Scientist: The target is an AHH domain-containing protein from Gammaproteobacteria, possibly one domain of it: MQAHHVIPVDIWKKHDSFFNSIGMGGSRDSIGNGIHIPGSQAAYKEGLGKGMAVFHSSKHDNYSNIVSDEISLIKDRFNAKELTAKEARIEVKKLQMDLKRRLWSGDVPKTKCGRIY

The starting antibody Fv, numbered sequentially along each chain, is: VH: EVQLLESGGGLVQPGGSLRLSCAASGFTFSSYEMSWVRQAPGKGLEWVSSIRRSGILKYYADSVKGRFTISRDNSKNTLYLQMNSLRAEDTAVYYCARGGAKKTPEPSVLLVWGQGTTVTVSS VL: QAVLTQPASLSASPGASASLTCTLRSGINVGERAIYWYQQKPGSPPQYLLRYYSDSDKQQGSGVPSRFSGSKDASANAGILLISGLQSEDEADYYCMIFHGSARVFGGGTKLTVL

The two are predicted to dock like this:
């Protein structure tokens, strides 16, 4: 089991000015952005009995692009005055929770062997 | 021309199910957030559900959460609303509506609406 | 308490002005968010009119006449749609909308009658 960023580090850096503008500049490495998932196929097979559906062992551009699109949508609503900074923080936290749920259940881009890609 | 065409409405008894469809044409469907908005007879507008471009994030009004499921098939340019455990208060015209594109000034404005499909829930 | 409250009806004469209010629930500050307005005529889906956040941050819908304008009354915690030079075709239902978190919330609508 390894700790991973739910919003990948490179995606957070891409949107760094947005996160700063809503008061989340220090939140990249917080518990809210972390999940423990298998880091190998062997650890993944051990995790199947505990309800885990994916593992992470390599680059995952498809997952990262989906996350980046969702961050961009929250950013666009904040800039359009549809969300306050507080509401935008809540939307980011909801996104993080939904991504954790999907990573746990396997509802993300993955190989038939369970690797996130 | 941009078009949204709803279908699948009808008469159903309480507790029943229906699936609504919205066929999209004239635009890149996968680039847009899509929404369902309903209007009961003689009443105002009520937002029901929205789905993001990728299908990852879905949002529901409290009145339908747990009973309705929004989905999309970007390869078929079609939006869906699966409605289960229907109640009399779900009786309405259901509109399919397109949100703004990525990086527009009004990303969430419902600019394009279908003509609606009527759902009647009655004994 | 409803998130948005609109009067059910309003009447005004041709050529006059109508001021349609949209009052936000206590705890939701009108100054912090954009107010969206939609028009709906009988038998038709709604149509977007305009968005108002501030005088420097507002947007008119495509093809919407300039006699439609938005504003806010901060003391009443309300968005306002002003329709000047009323014409008979302005007779319609008018809805305000805001985002409240991830939800879109509509007001109950105002039926405008042009007498």

Colleague: All structures and binding outcomes here are computational predictions, not measurements.

Scientist: What happens with VL p.Arg51Ile/p.Ser102Tyr?

Colleague: Predicted affinity falls sharply, so the starting design remains the incumbent. Originally, VL framework residue Arg51 hydrogen-bonds to the target's Ala80 backbone, and the backbone of Ser102 in CDR-L3 bonds to target Glu91. The mutant cannot be placed reliably, so its contacts offer no explanation.

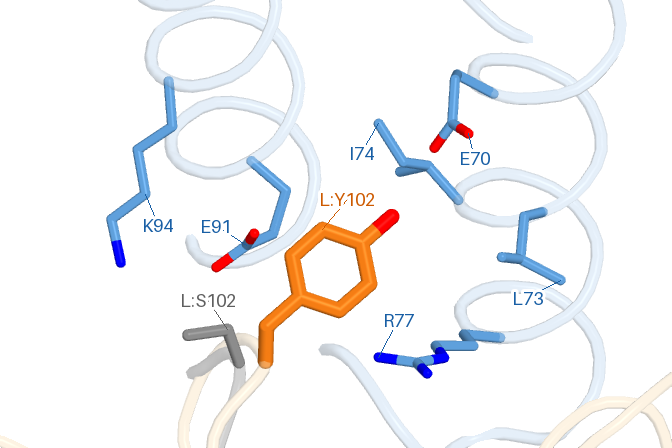
VL p.Ser102Tyr, with the old side chain gray, the new one orange, and target residues including Arg77, Glu91 and Lys94 blue. These views use one predicted model apiece and draw its polar contacts as dashes; the description keeps to bonds found in a majority of the models.

Scientist: And VH p.Tyr59Asn/VL p.Ala34Asn?

Colleague: It ranks about the same and is not kept. Neither residue at VH 59 makes a steady contact. In CDR-L1, Ala34 rests against target Lys81 with a backbone-to-backbone hydrogen bond, whereas Asn34 bonds to the backbones of target Ala80 and Lys81. That may offset losing VH Glu33's salt bridge to target Arg77 and VL Tyr36's contacts with target Glu82.

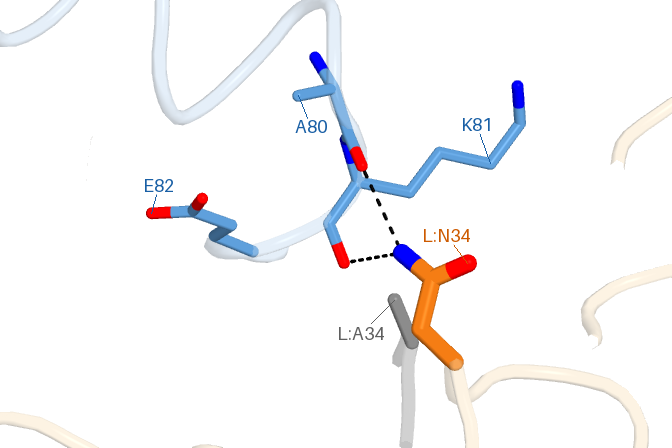
VL p.Ala34Asn with target Ala80, Lys81 and Glu82.

Scientist: What about VH p.Pro105Lys/p.Glu106Leu, in CDR-H3?

Colleague: This mutant is predicted to bind better and becomes the incumbent. VH 105 grazes target Ala80 before and after, while Leu106 brushes target Glu82, where Glu106 had no steady contact. VL Ser102 gains a hydrogen bond to target Glu91, though those same VH Glu33 and VL Tyr36 contacts go. Removing a negative charge near Glu82 may help, but neither substitution is tested alone.

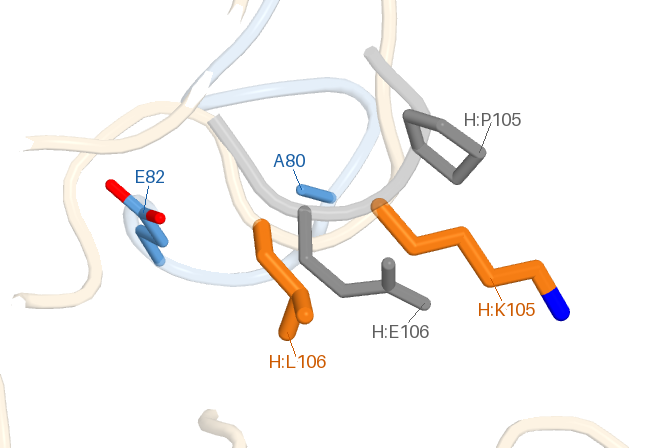
VH p.Pro105Lys/p.Glu106Leu with target Ala80 and Glu82.

Scientist: How does VH p.Pro107His/VL p.Tyr53His fare?

Colleague: It ranks worse and is dropped. Pro107 in CDR-H3 nestles against target Asp76, Arg77, Ala80 and Glu82; histidine meets target Leu73 instead. In CDR-L2, His53 still lies against target Lys81, but VL Asp57 loses its salt bridge to that lysine. Hydrogen bonds from VH Ser108 and VL Ser102 also disappear. Either substitution could be responsible.

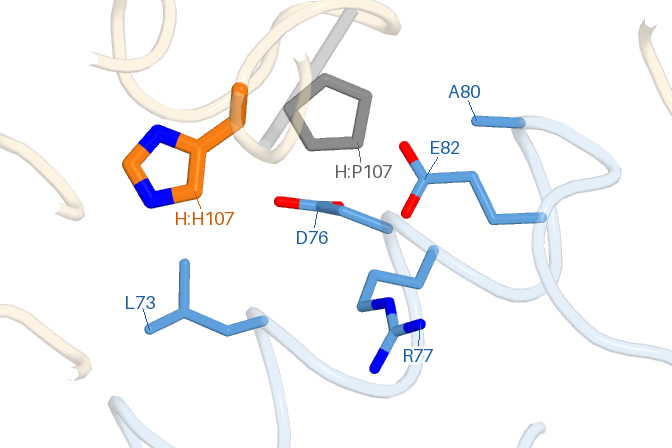
VH p.Pro107His with target Leu73, Asp76, Arg77, Ala80 and Glu82.

Scientist: And VL p.Glu32Asn?

Colleague: Predicted affinity is essentially unchanged, and the incumbent stays. Glu32 in CDR-L1 only skims target Thr84, and asparagine has no lasting contact, suggesting a peripheral position. Elsewhere, VH Ser108 settles against target Arg77, while VH Lys102 loses its salt bridge to target Asp69.

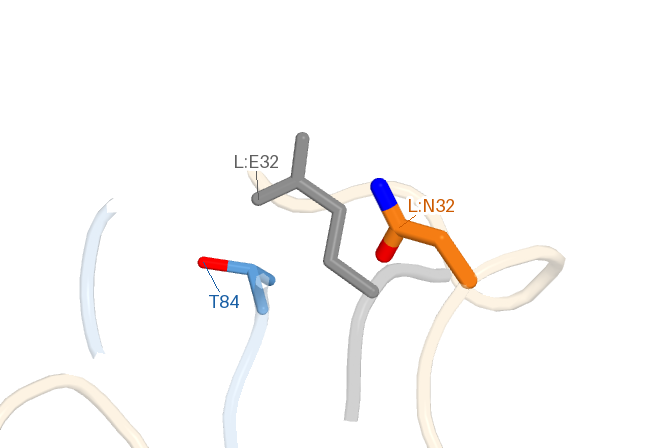
VL p.Glu32Asn with target Thr84.

Scientist: What does VL p.Arg51Gly/p.Ser102Thr do?

Colleague: It ranks about level and is not adopted. Glycine gives up the bond to target Ala80, and threonine trades the bond to target Glu91 for glancing contact with it and Arg77. A new salt bridge from VH Arg53 to target Asp69 may compensate. Neither original residue seems essential, so the earlier fall may reflect a poor fit of isoleucine or bulky tyrosine.

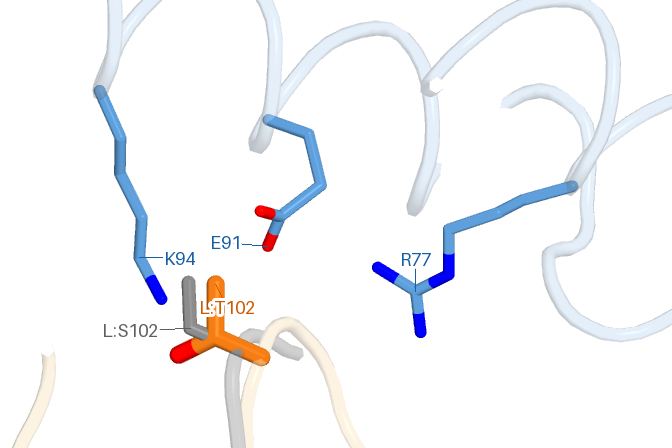
VL p.Ser102Thr with target Arg77, Glu91 and Lys94.

Scientist: And VH p.Lys103Asn/p.Leu110Met?

Colleague: Predicted affinity rises, and both CDR-H3 substitutions are carried forward. Their own contacts don't explain it: VH 103 keeps its backbone hydrogen bond to target Asp76, and neither residue at VH 110 engages the target steadily. The benefit may be indirect, as VH Arg53, Leu57 and Ser108 gain contacts with target Asp69, Leu95 and Arg77, respectively, although VL Ser102 loses its bond to target Glu91.

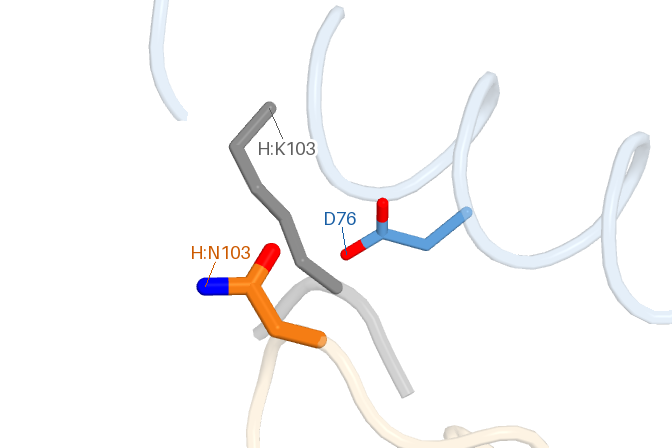
VH p.Lys103Asn with target Asp76.

Scientist: What about VH p.Leu106Tyr/VL p.Tyr53Asp?

Colleague: It is predicted to bind far worse, so the incumbent stands. VH Tyr106, like leucine, only brushes target Glu82. VL Asp53 stays against target Lys81 and forms a salt bridge, but VL Asp57 loses its own, so the lysine merely changes partners. VH Ile56 and Pro107 also lose contact with target Glu70 and Ala80, respectively. Crowded negative charges or the larger tyrosine could be the cause.

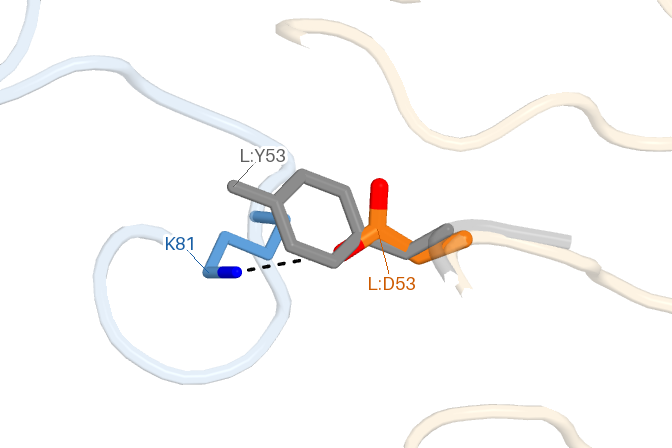
VL p.Tyr53Asp with target Lys81.

Scientist: And VH p.Pro107Ala alone?

Colleague: Predicted affinity falls, and proline stays. Alanine keeps none of the ring's contacts with target Asp76, Arg77, Ala80 and Glu82, and neighbouring VH Ser108 loses hydrogen bonds to Arg77 and Glu82. Proline probably both fills this patch and holds the loop in shape, which also fits the histidine mutant.

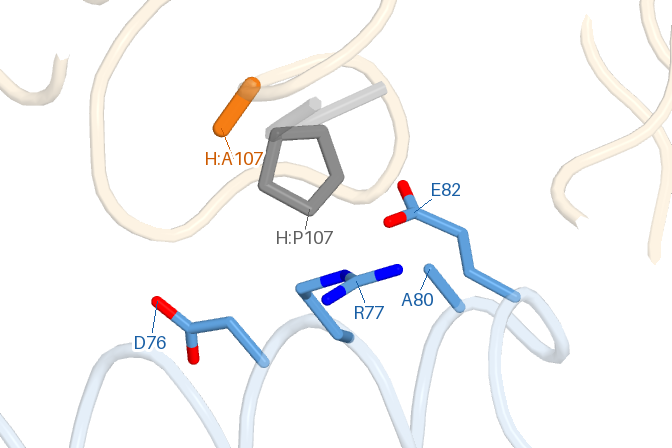
VH p.Pro107Ala with target Asp76, Arg77, Ala80 and Glu82.

Scientist: How about VH p.Asn103Tyr/VL p.Arg33Asn?

Colleague: That pair ranks worse and is discarded. VH Tyr103 preserves the backbone bond to target Asp76, but Asn33 in CDR-L1 loses arginine's salt bridge to target Glu87. The missing charge pair is a plausible cause, though tyrosine may contribute.

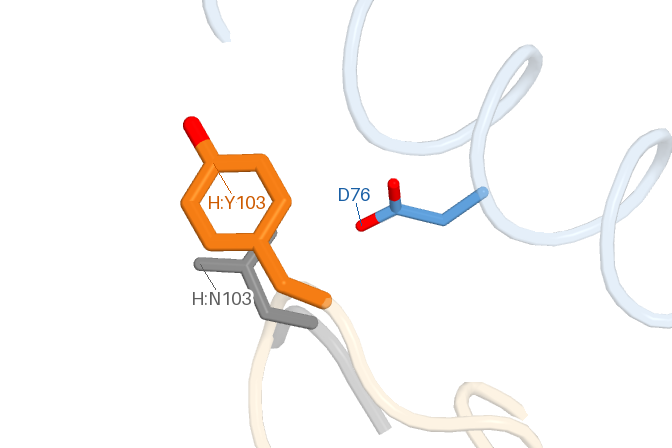
VH p.Asn103Tyr with target Asp76.

Scientist: And VH p.Leu57Met, in CDR-H2?

Colleague: It is predicted to bind about equally well, so leucine remains. Both side chains lie against target Lys94 and Leu95, suggesting that either medium-sized hydrophobic residue suits this surface.

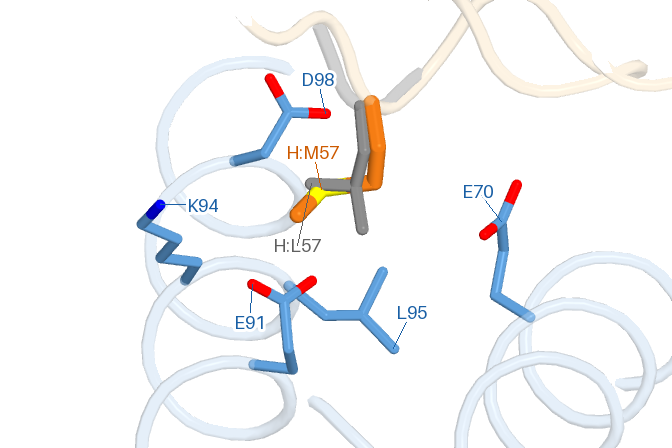
VH p.Leu57Met with target residues including Lys94, Leu95 and Asp98.

Scientist: What comes of VL p.Tyr36Leu/p.Arg51Ser?

Colleague: The mutant ranks worse and is set aside. Leucine loses VL Tyr36's light contacts with target Ala80, Lys81 and Glu82, and serine loses the bond to Ala80, although VL Ala34 regains its backbone bond to Lys81. Since glycine at VL 51 is tolerated in another pairing, the missing aromatic ring may matter, but its effect is not isolated.

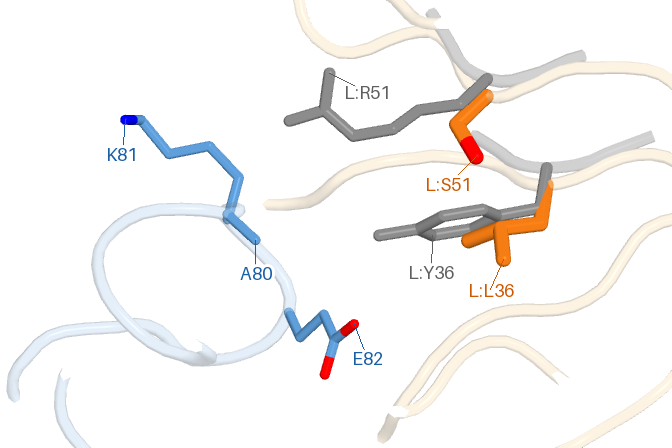
VL p.Tyr36Leu/p.Arg51Ser with target Ala80, Lys81 and Glu82.

Scientist: And VH p.Arg52Thr?

Colleague: It ranks better and becomes the incumbent. Arg52 in CDR-H2 forms a salt bridge with target Glu70 but also sits near the positively charged target Arg77. Threonine hydrogen-bonds to Glu70 and fits against it and target Leu73, while VH Arg53 shifts its packing from Leu73 to target Asp69. Relieving the repulsion plausibly outweighs losing the salt bridge.

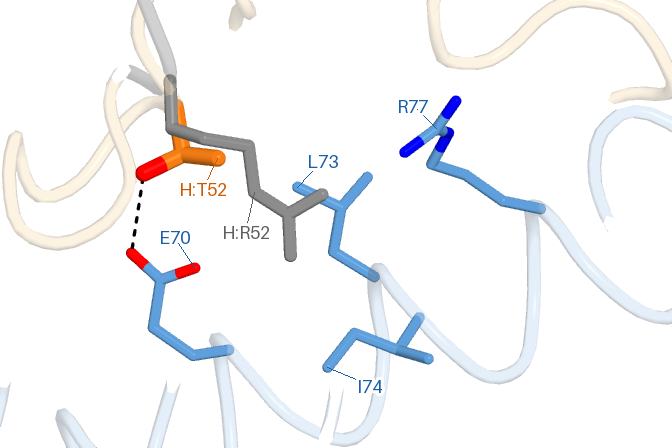
VH p.Arg52Thr with target Glu70, Leu73, Ile74 and Arg77.

Scientist: What about VH p.Lys105Pro/VL p.Gly101Asn?

Colleague: Predicted affinity hardly moves, and neither is kept. Proline still grazes target Ala80, losing only lysine's faint contact with target Glu82. In CDR-L3, Asn101 retains glycine's backbone bond to target Glu87, and Ser102 regains its bond to target Glu91. Tolerating proline's return hints that VH Leu106 drives the earlier gain, though the VL substitution could mask a cost.

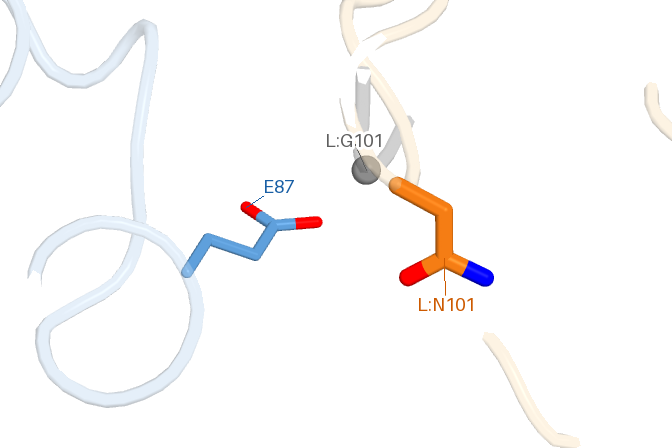
VL p.Gly101Asn with target Glu87.

Scientist: And VH p.Ser108Ala?

Colleague: It ranks much the same, so serine stays. Alanine loses the hydroxyl's hydrogen bonds to target Arg77 and Glu82 but still leans on Arg77 and keeps its backbone bond to Glu82. The hydroxyl appears to add little, perhaps because its bonds only repay the cost of shedding water.

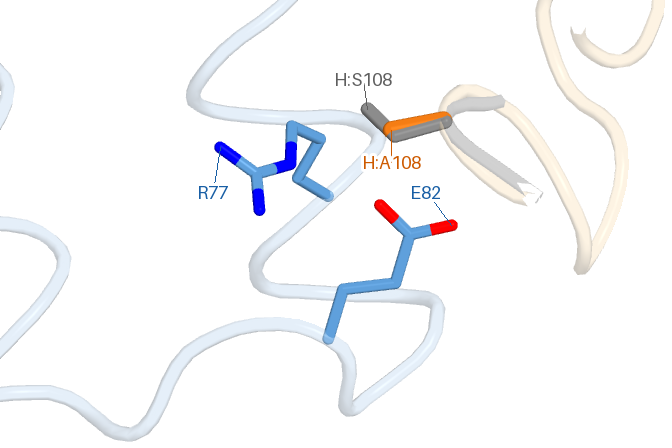
VH p.Ser108Ala with target Arg77 and Glu82.

Scientist: Which design ranks best overall?

Colleague: The one carrying VH p.Arg52Thr/p.Lys103Asn/p.Pro105Lys/p.Glu106Leu/p.Leu110Met, with VL unchanged. It has a confidently modelled interface and is predicted to bind far better than the start: VH: EVQLLESGGGLVQPGGSLRLSCAASGFTFSSYEMSWVRQAPGKGLEWVSSITRSGILKYYADSVKGRFTISRDNSKNTLYLQMNSLRAEDTAVYYCARGGAKNTKLPSVMLVWGQGTTVTVSS VL: QAVLTQPASLSASPGASASLTCTLRSGINVGERAIYWYQQKPGSPPQYLLRYYSDSDKQQGSGVPSRFSGSKDASANAGILLISGLQSEDEADYYCMIFHGSARVFGGGTKLTVL

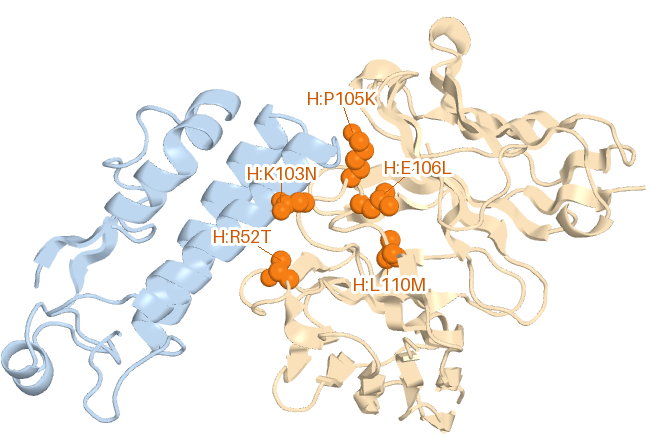
The final complex, with the target pale blue, the binder pale orange and side chains differing from the start as orange spheres.

Scientist: So what does this target want from a binder?

Colleague: Most clearly, the predictions favor proline at VH 107, against target Asp76, Arg77, Ala80 and Glu82, and small, neutral threonine at VH 52, beside target Glu70 and Leu73. They accept leucine or methionine at VH 57 and serine or alanine at VH 108. VH Ile56 supplies hydrophobic contact with target Ile66 and Leu99, and VH Arg53 pairs with target Asp69, though neither is varied.

Less certainly, because the evidence comes from paired substitutions, they favor leucine at VH 106, a positive VL Arg33 facing target Glu87, and aromatic VL Tyr36 and Tyr53 with acidic VL Asp57 around target Lys81. They argue against placing arginine at VH 52 near target Arg77, replacing VH Pro107, or pursuing a new salt bridge that only displaces an existing one.